The target was the N-terminal domain of an F1/V1/A1 ATPase alpha/beta subunit from an Armatimonadota bacterium, and the binder was an antibody Fv.

Target: MVVGKIWRISGPLVIAENMKGAQVYEVVEVGDEALIGEIIGLEGDRAIIQVYEDTGGLTVGEKVVGTGKPLLPY

Starting Fv: VH: EVQLVQSGPEVKKPGASIKVSCRASGYTFSGRVLTWVRQAPGQGLEWMGWILPNISLTNSAQKFQGRVTMTTDTSTSTAYMEVRSLRSDDTAVYYCARFVRRRNSPDGRSYWGQGTLVTVSS VL: DIVMTQSPLSLPVTLGQPASISCRSSRGLPYEGGDTKLNWFQQRPGQSPRRLIHNLSYRDSGVPDRFSGSGSRTDFTLKISRVEAEDVGVYYCMQSLNFLYTFGQGTKVEIK

In silico complex, binder last:
Amino acid sequence: MVVGKIWRISGPLVIAENMKGAQVYEVVEVGDEALIGEIIGLEGDRAIIQVYEDTGGLTVGEKVVGTGKPLLPY
Amino acid sequence: EVQLVQSGPEVKKPGASIKVSCRASGYTFSGRVLTWVRQAPGQGLEWMGWILPNISLTNSAQKFQGRVTMTTDTSTSTAYMEVRSLRSDDTAVYYCARFVRRRNSPDGRSYWGQGTLVTVSS
Amino acid sequence: DIVMTQSPLSLPVTLGQPASISCRSSRGLPYEGGDTKLNWFQQRPGQSPRRLIHNLSYRDSGVPDRFSGSGSRTDFTLKISRVEAEDVGVYYCMQSLNFLYTFGQGTKVEIK
């Protein structure tokens, strides 16, 4: 399982660093509230994450935890 | 203050459907997950599913897939949960709830509606 | 599907004494980033449930410190250090791994 941290927040998009081993379409827990997010792109050890919950309370440096799985099959 | 207020009790015949409402206040409804849980008389809690209102993303227990539809109306901050093809064993109190998730922190909280009794009898 | 099994199902308790409730998962609940996705709920007679403990051992806001959670992998415990009259009710464990939830069958706590 991958544990990274928020590097940048841009509205519903979050870029996390230290995400080596993460996969596109992997569901992730974003921040201290464990917001539901999905990896939509990878660049080096950074992941580009679409966050599905309100990101207004997030700050840079909060954890991002990979689940290793897509949300639900189908 | 977060509040979840549900529709009143209903009596239904087998084969009918029921749509339970849950009106939310005190938080940003569209950006947070809302969960549905039921409890048959004298029985335990059973998770049904959850919905994220702003994109209508849902996740549900396998036993309810195909019979249960969760929807929202974000303009009224109201969630709906519909069970079709009701059977007598669908008799239960149905709850909506919000589970505030916290990672490694004591600041968690849960908010629950008052429950909606749905009785399915012939 | 992860099955959660509680024991005992009925727990008569004495006021002022400790009480303990066990919960076992059918699969190990992974420890990821310090988060074990095991939660405890209380339902007092005639009331809606409330969450007591989230992520194994973290008490929710307003929950008395006489409630504590512990365990690992498949074996989990809720403890009440000194039972009070208002602790009567049914207690449920719930796993929340990957945003999928499963409750245990409940443990009824009553004063003997």
């Amino acid at each position: 399982m991958v544990v990274g941290k928020i590097w940048r927040i841009s509205g519903p998009l979050v870029i996390a660093e230290n995400m080596k081993g993460a996969q596109v379409y992997e569901v992730v827990e974003v921040g201290d509230e464990a917001l539901i997010g999905e990896i939509i792109g990878l660049e080096g050890d950074r992941a580009i994450i679409q966050v599905y919950e309100d990101t207004g309370g997030l700050t840079v440096g909060e954890k991002v935890v990979g689940t290793g799985k897509p949300l639900l099959p189908y | 203050e977060v509040q979840l207020v549900q529709s009143g009790p209903e009596v239904k015949k087998p084969g009918a459907s029921i749509k339970v409402s849950c009106r939310a206040s005190g938080y940003t409804f569209s950006g947070r997950v809302l969960t549905w849980v039921r409890q048959a008389p004298g029985q335990g809690l059973e998770w049904m599913g959850w919905i994220l209102p702003n994109i209508s993303l849902t996740n549900s227990a396998q036993k309810f897939q195909g019979r249960v539809t969760m929807t929202t109306d974000t303009s009224t901050s109201t969630a709906y949960m519909e069970v079709r093809s009701l059977r007598s064993d669908d008799t239960a109190v149905y709850y909506c709830a919000r589970f505030v998730r916290r990672r490694n922190s004591p600041d968690g909280r849960s908010y629950w509606g008052q429950g909606t009794l749905v009785t399915v009898s012939s | 599907d992860i099955v959660m099994t509680q024991s005992p199902l009925s727990l008569p308790v004495t006021l002022g004494q400790p009480a303990s409730i066990s919960c076992r998962s059918s699969r190990g609940l992974p420890y990821e980033g310090g988060d074990t996705k095991l939660n405890w709920f209380q339902q007092r007679p005639g009331q809606s449930p409330r969450r007591l403990i989230h992520n194994l051992s973290y008490r929710d806001s307003g929950v008395p410190d006489r409630f504590s959670g512990s365990g690992s992998r498949t074996d989990f415990t809720l403890k009440i250090s000194r039972v009070e009259a208002e602790d009567v009710g049914v207690y449920y464990c719930m796993q929340s791994l990957n945003f999928l939830y499963t409750f245990g069958q409940g443990t009824k706590v009553e004063i003997k």

The site spanned several strands and loops. It held acidic residues (E29, D32, E33, E53 and D54), nonpolar and aromatic ones (V27, I36, Y52 and L71), and an edge formed by M1, K63 and V65. Binder residues carry a VH or VL prefix here, residues without one belong to the target, and numbering runs sequentially along each chain. All structures and outcomes are a model's predictions, and none was verified by experiment.

## Variant 1: VH R101K and VL G33Q/D35Q

The complex with this variant was predicted to bind less tightly than the starting design, the running best at that point. In CDR-H3, VH R101 had formed a salt bridge with E53 and a hydrogen bond to the A34 backbone. Lysine kept the charge but only grazed D32, E33 and A34.

In CDR-L1, VL G33Q traded a backbone hydrogen bond to K63 for packing, while VL D35Q removed a negative charge from beside E29. Any relief from that repulsion was apparently outweighed, though the individual effects could not be separated.

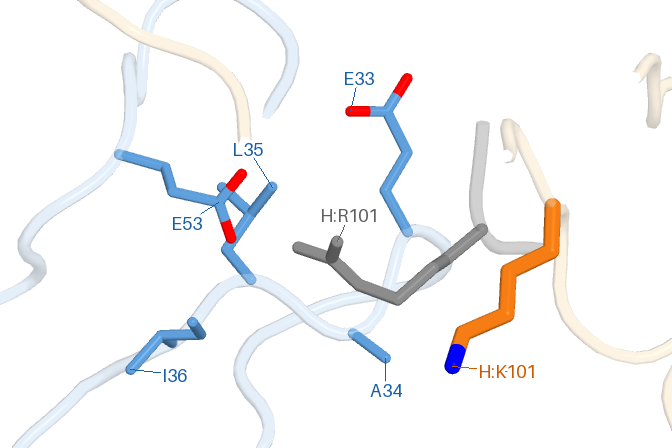
VH R101K near target E33, A34 and E53, with the old side chain in gray, the new one in orange and target residues in blue. Throughout, dashed lines are the polar contacts of just the one model drawn; the text counts only contacts that most of the models share.

## Variant 2: VH R103Y

The VH R103Y variant was predicted to bind the target worse. This CDR-H3 arginine had formed a salt bridge with E29, hydrogen-bonded to the backbones of E29, G31 and D32, and packed against D32, K63 and V65. Tyrosine found no stable contact, and the bond from VL G33 to K63 also disappeared. A neutral ring seemed a poor replacement for a flexible cation among these carboxylates and carbonyls.

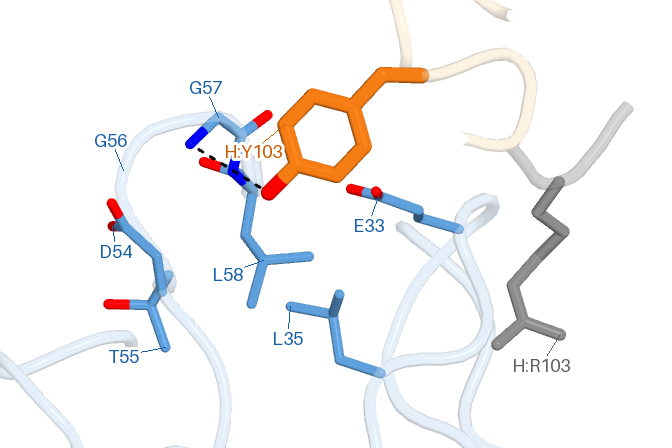
VH R103Y with target E33, L35 and D54 to L58, the old binder superposed on the new pose.

## Variant 3: VH R103K/N104Y and VL G33S

Modelled in complex with the target, this variant appeared to be a stronger binder, and it became the running best. VH K103 retained the E29 salt bridge and the backbone pairing with D32, and packed on D32 and A34. Where VH N104 had merely brushed K63, tyrosine packed against both K63 and D32 and made a backbone hydrogen bond to D32.

VL S33 lost the glycine's bond to K63, but VL E32 gained a salt bridge to that lysine and VH S105 a hydrogen bond to D32. A closer fit around D32 may explain the gain, which could not be assigned to any single substitution from this comparison.

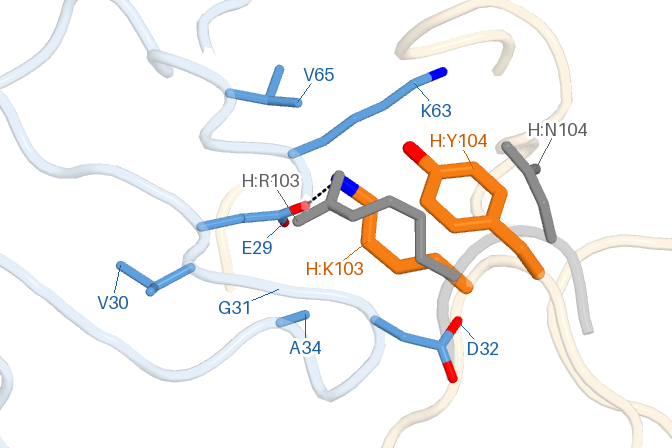
VH R103K/N104Y beside target E29, D32, A34 and K63.

## Variant 4: VH L52M/I55L/K103P

The modelling suggested that these substitutions greatly loosened binding relative to the running best. In CDR-H2, VH L52 had packed on Y52 and E53, and VH I55 on Y52. The variant could not be placed reliably, so its new contacts were unknown. Proline is a plausible suspect, since it has neither the charge that VH K103 offered E29 nor a backbone NH, but the CDR-H2 changes may also have contributed.

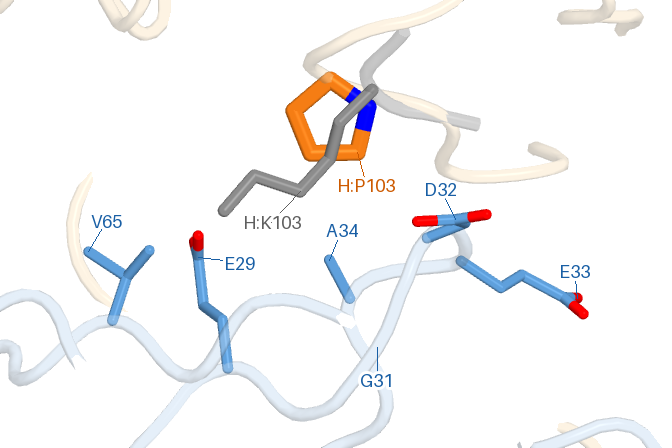
VH K103P with target E29, D32 and A34.

## Variant 5: VH G31Y/W50Y and VL Y31F

When introduced together, these substitutions severely impaired predicted binding. VH G31, in CDR-H1, had paired backbone to backbone with D54, and VH W50 had packed on I36. VL Y31 had lain against M1, E29 and V65 and hydrogen-bonded to the G66 backbone.

The changes added bulk at a close backbone approach, shrank an aromatic ring and removed a hydroxyl. Any of these could have mattered, and no dependable structure emerged to distinguish them.

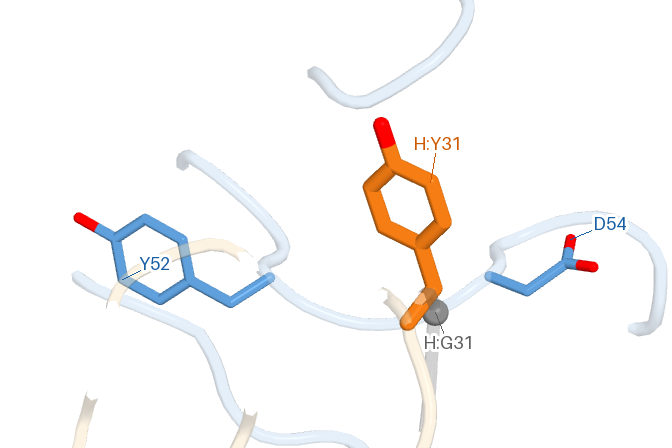
VH G31Y next to target Y52 and D54.

## Variant 6: VH R101Y

VH R101Y made predicted binding much weaker. Tyrosine still packed on A34, but it lost the arginine's hydrogen bond to that backbone and its salt bridge with E53. VH K103 and VH Y104 each lost a backbone hydrogen bond to D32 as well, and VH Y104 came away from K63. The arginine therefore seemed to help seat the rest of CDR-H3.

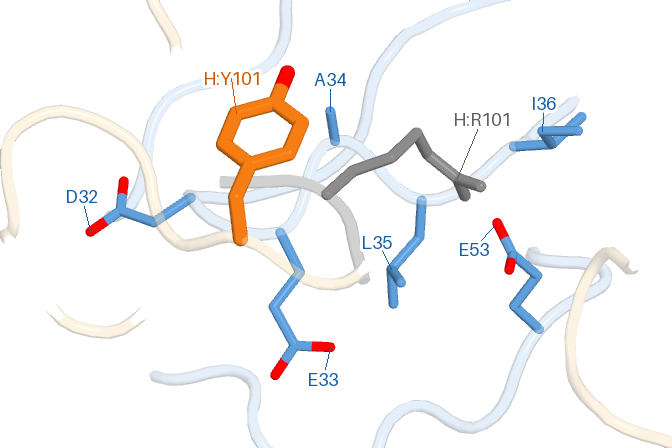
VH R101Y among target D32, E33, A34 and E53.

## Variant 7: VH R101Y and VL Y31R/E32V

This complex was predicted to be far less tight than that of the running best. VH Y101 only skimmed D32 and E33, and VH K103 lost its E29 salt bridge and its backbone bonds to D32. VL R31 kept none of the tyrosine's contacts. VL V32 packed on M1, V3, K63 and V65 but gave up the salt bridge to K63, while VL D35 came close to the like charge of D32. The added nonpolar contact evidently did not make up for the lost polar ones.

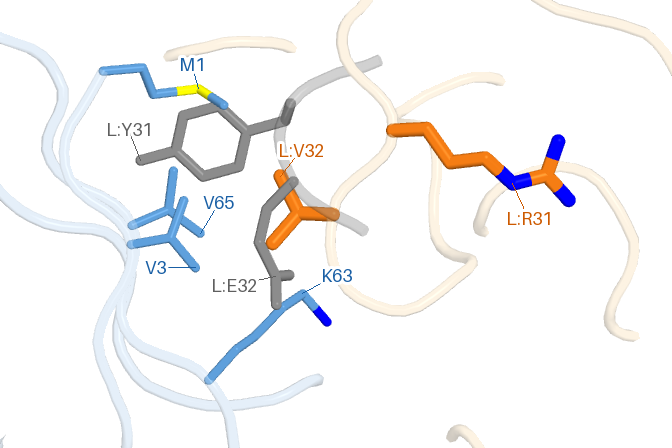
VL Y31R/E32V with target M1, V3, K63 and V65, the old binder superposed on the new pose.

## Variant 8: VH K103R

The VH K103R variant was expected to bind the target worse. The restored arginine kept the E29 salt bridge and the backbone bonds to D32, added hydrogen bonds to the E29 and G31 backbones, and packed on V65 in place of A34. These contacts did not explain the loss. The reversion did, however, isolate a preference for lysine in this background, despite arginine's richer hydrogen bonding.

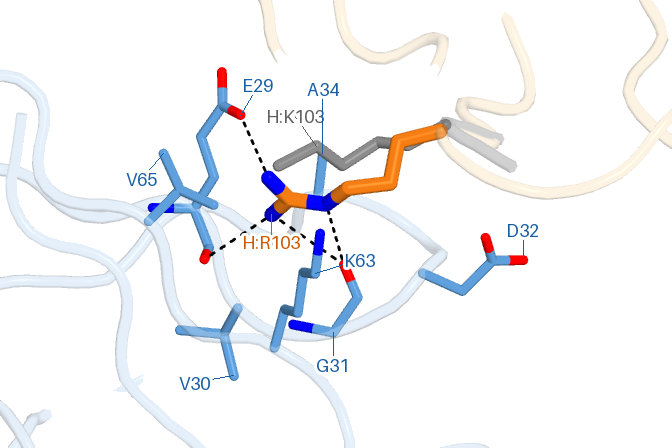
VH K103R near target E29, G31, D32, A34 and V65.

## Variant 9: VH V33Q

In the modelled complex, VH V33Q seemed no different as a binder, and it was not carried forward. The CDR-H1 valine had made only glancing contact with I36 and E53. With glutamine, a backbone hydrogen bond to E53 appeared and VH L52 packed on I36. However, VH N54 lost its bond to the Y52 backbone and VL E32 its salt bridge with K63, so gains and losses may have cancelled.

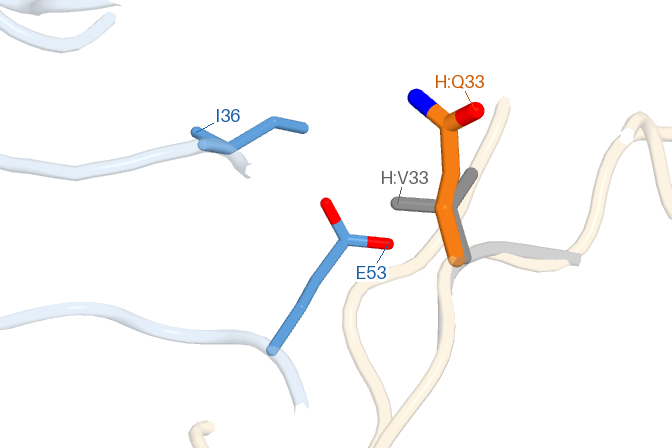
VH V33Q beside target I36 and E53.

## Variant 10: VH R32K/I55K and VL F99I

The model suggested that this combination loosened binding sharply. VH R32 had formed a salt bridge with E33, VH I55 had packed on Y52, and VL F99, in CDR-L3, had covered V27, E29 and I36. No trustworthy binding mode was found. Putting a charge at a hydrophobic contact, removing a broad ring and shortening a cation's reach were all possible causes.

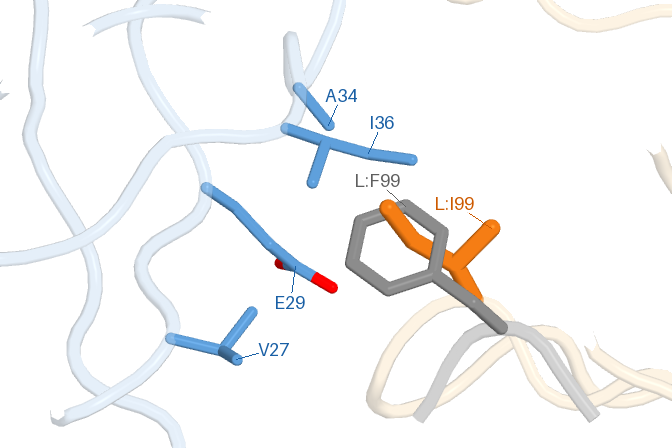
VL F99I with target V27, E29, A34 and I36.

## Variant 11: VH V33D/R102N and VL N98Q

Introduced into the running best, these substitutions badly impaired predicted binding, again leaving no reliable structure. VH R102 had formed salt bridges with D32 and E33, which asparagine cannot do. VH V33D put a carboxylate where valine had sat near E53, and VL N98 had only lightly touched T67 and K69. Making the binder more negative against an acidic surface was a likely cause, although no substitution was isolated.

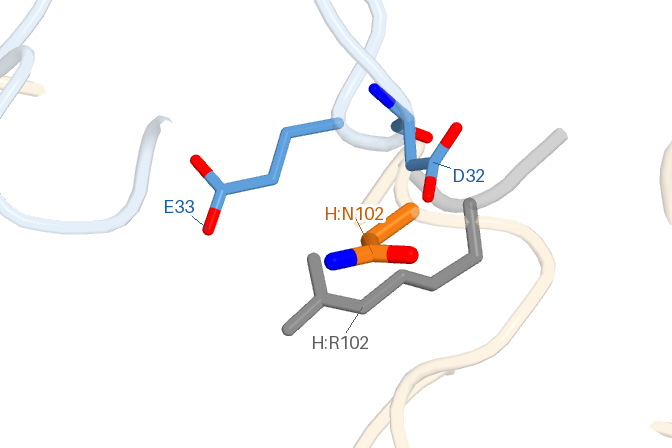
VH R102N near target D32 and E33.

## Variant 12: VH R101K

On its own, VH R101K made computed binding much weaker. Lysine packed on E33 and made neither the E53 salt bridge nor the A34 hydrogen bond. As with tyrosine, VH K103 and VH Y104 lost backbone bonds to D32, and new packing of VL S33 on V65 did not compensate. Charge alone was apparently insufficient, and the position probably needed the reach and multiple donors of a guanidinium group.

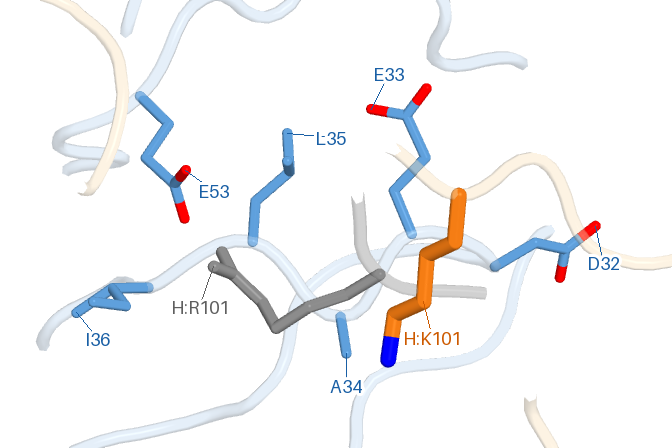
VH R101K among target D32, E33, A34 and E53.

## Variant 13: VH I55F

The complex with VH I55F was predicted to bind more tightly, and this variant became the running best. Isoleucine had packed only on Y52, whereas phenylalanine also reached Q50. Nearby, VH V33 settled against I36 and E53, and VH W50 against L71.

The gain came despite lost contacts between VH N54 and Y52, VH Y104 and K63, and VH S105 and D32. The larger, flat side chain probably covered this part of the target more fully.

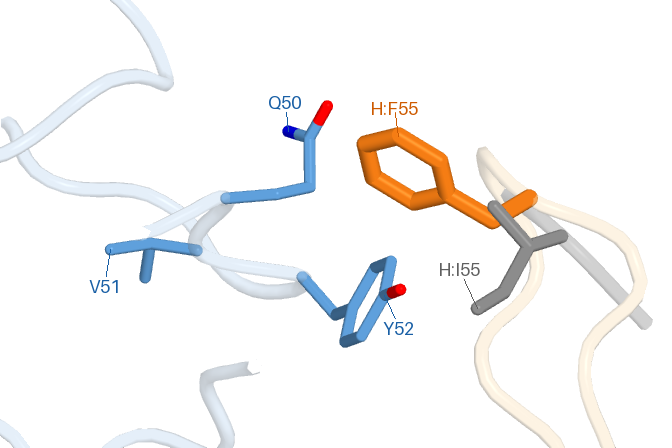
VH I55F against target Q50, V51 and Y52.

## Variant 14: VH G31T/R101S/K103R

This variant was predicted to bind the target worse than the running best. VH T31 preserved the backbone pairing with D54 and added packing there, and VH R103 kept the E29 salt bridge. VH S101, however, lost the arginine's contacts with A34 and E53 and hardly reached D32 and E33. VH R102 gained salt bridges to D32 and E62, while VH V33 lost a backbone bond to E53. The result was consistent with the earlier single substitutions at VH 101 and VH 103, and left the threonine's effect unresolved.

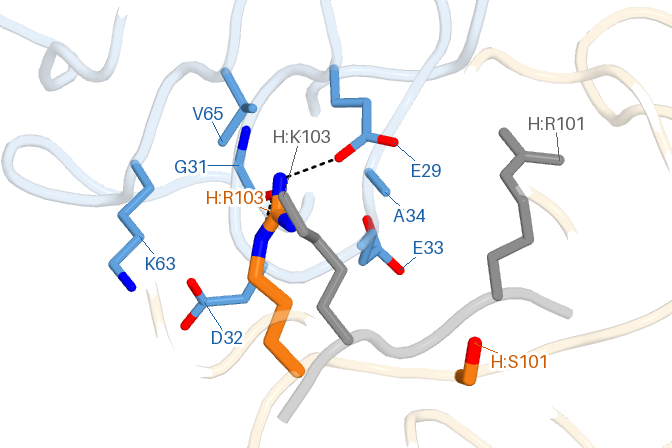
VH R101S/K103R with target E29, D32, E33 and A34.

## Variant 15: VH G31V/R102T and VL S33V

Modelled with the target, this variant looked to be a far weaker binder. VH V31 packed on D54 but lost the backbone pairing, and VH T102 lost the E33 salt bridge. VL V33 packed on M1 and V3, whereas the serine had by then been hydrogen-bonding to K63. The salt bridge from VH K103 to E29 also went. Each substitution gave up a polar interaction, and their combined loss probably unsettled the interface.

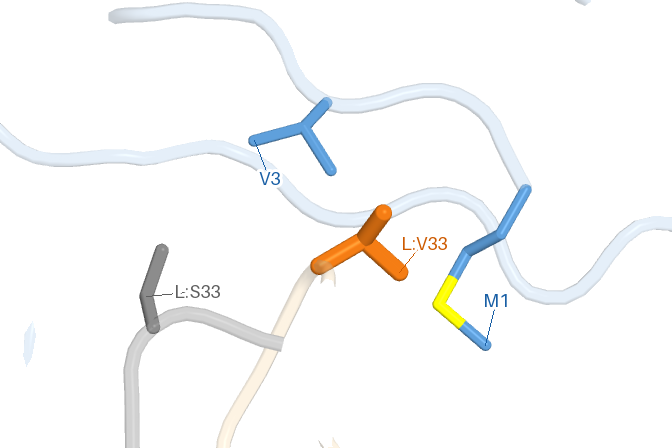
VL S33V near target M1 and V3, the old binder superposed on the new pose.

## Variant 16: VH L52I

The modelled complex suggested that VH L52I left binding essentially unchanged, so leucine was retained. Isoleucine still packed on I36 and Y52, though no longer on E53, and VH V33 lost its packing on I36 and its backbone bond to E53. Either aliphatic shape seemed adequate, perhaps because both preserved the hydrophobic contact.

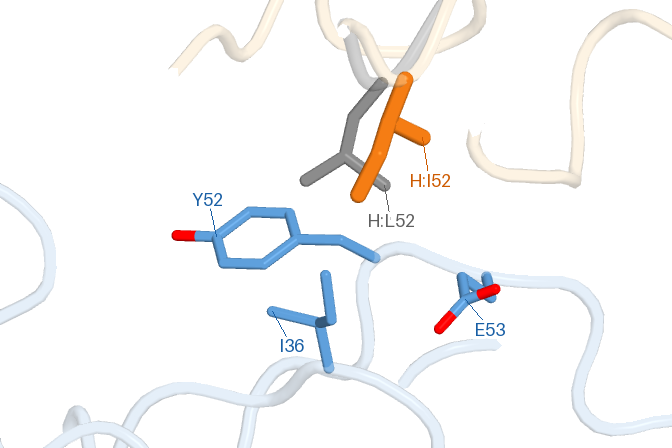
VH L52I beside target I36, Y52 and E53.

## Variant 17: VH R101Y/K103R and VL K37R

Together, these substitutions impaired predicted binding. VH Y101 packed on E33 and A34 without the arginine's salt bridge or hydrogen bond. VH R103 and VL R37 both maintained salt bridges with E29, and VH Y104 gained a hydrogen bond to K63. The loss was milder than with VH R101Y alone, but the running best had changed in between, so neither new arginine could be credited with a rescue.

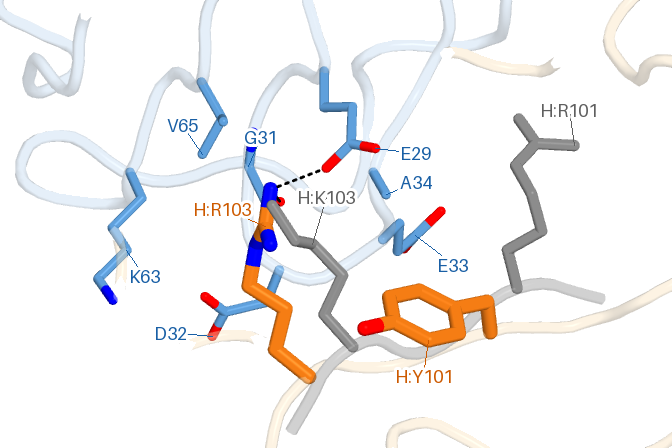
VH R101Y/K103R with target E29, D32, E33 and A34.

## The final design and what the target favors

The best design overall was variant 13, carrying VH I55F/R103K/N104Y and VL G33S. It was predicted to bind far better than the starting Fv, and its interface was modelled with confidence.

Final Fv: VH: EVQLVQSGPEVKKPGASIKVSCRASGYTFSGRVLTWVRQAPGQGLEWMGWILPNFSLTNSAQKFQGRVTMTTDTSTSTAYMEVRSLRSDDTAVYYCARFVRRKYSPDGRSYWGQGTLVTVSS VL: DIVMTQSPLSLPVTLGQPASISCRSSRGLPYESGDTKLNWFQQRPGQSPRRLIHNLSYRDSGVPDRFSGSGSRTDFTLKISRVEAEDVGVYYCMQSLNFLYTFGQGTKVEIK

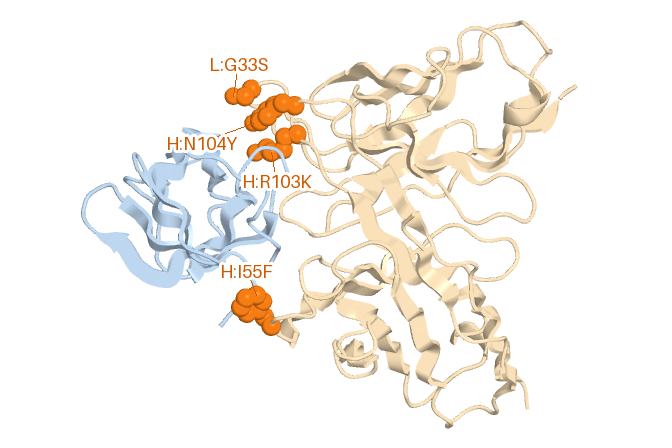
The final complex, with the target in pale blue, the binder in pale orange and the side chains that differ from the start as orange spheres.

The predictions favored precisely placed cations against the target's acidic residues. The clearest requirement was arginine at VH 101, linking E53 to the A34 backbone, since every variant that replaced it fared worse. VH 103 favored a cation facing E29, with lysine preferred to arginine beside VH Y104, which packed on D32. VH R32 and VH R102 paired with E33, VL K37 with E29, and the VH G31 backbone with D54, although none of these was tested alone.

Around I36, Q50, Y52 and L71, the predictions favored hydrophobic cover. Phenylalanine did better than isoleucine at VH 55, and either leucine or isoleucine served at VH 52, with VH W50, VH L57 and VL F99 completing the packing. VH 33 tolerated valine or glutamine.

The changes to avoid, on these predictions, were replacing VH R101, even with lysine, and removing the charge at VH 103. With less certainty, because they came only in combinations, the same went for adding acid near E53, neutralizing VH 102, putting a charge at VH 55 and trading polar contacts with K63 for nonpolar packing.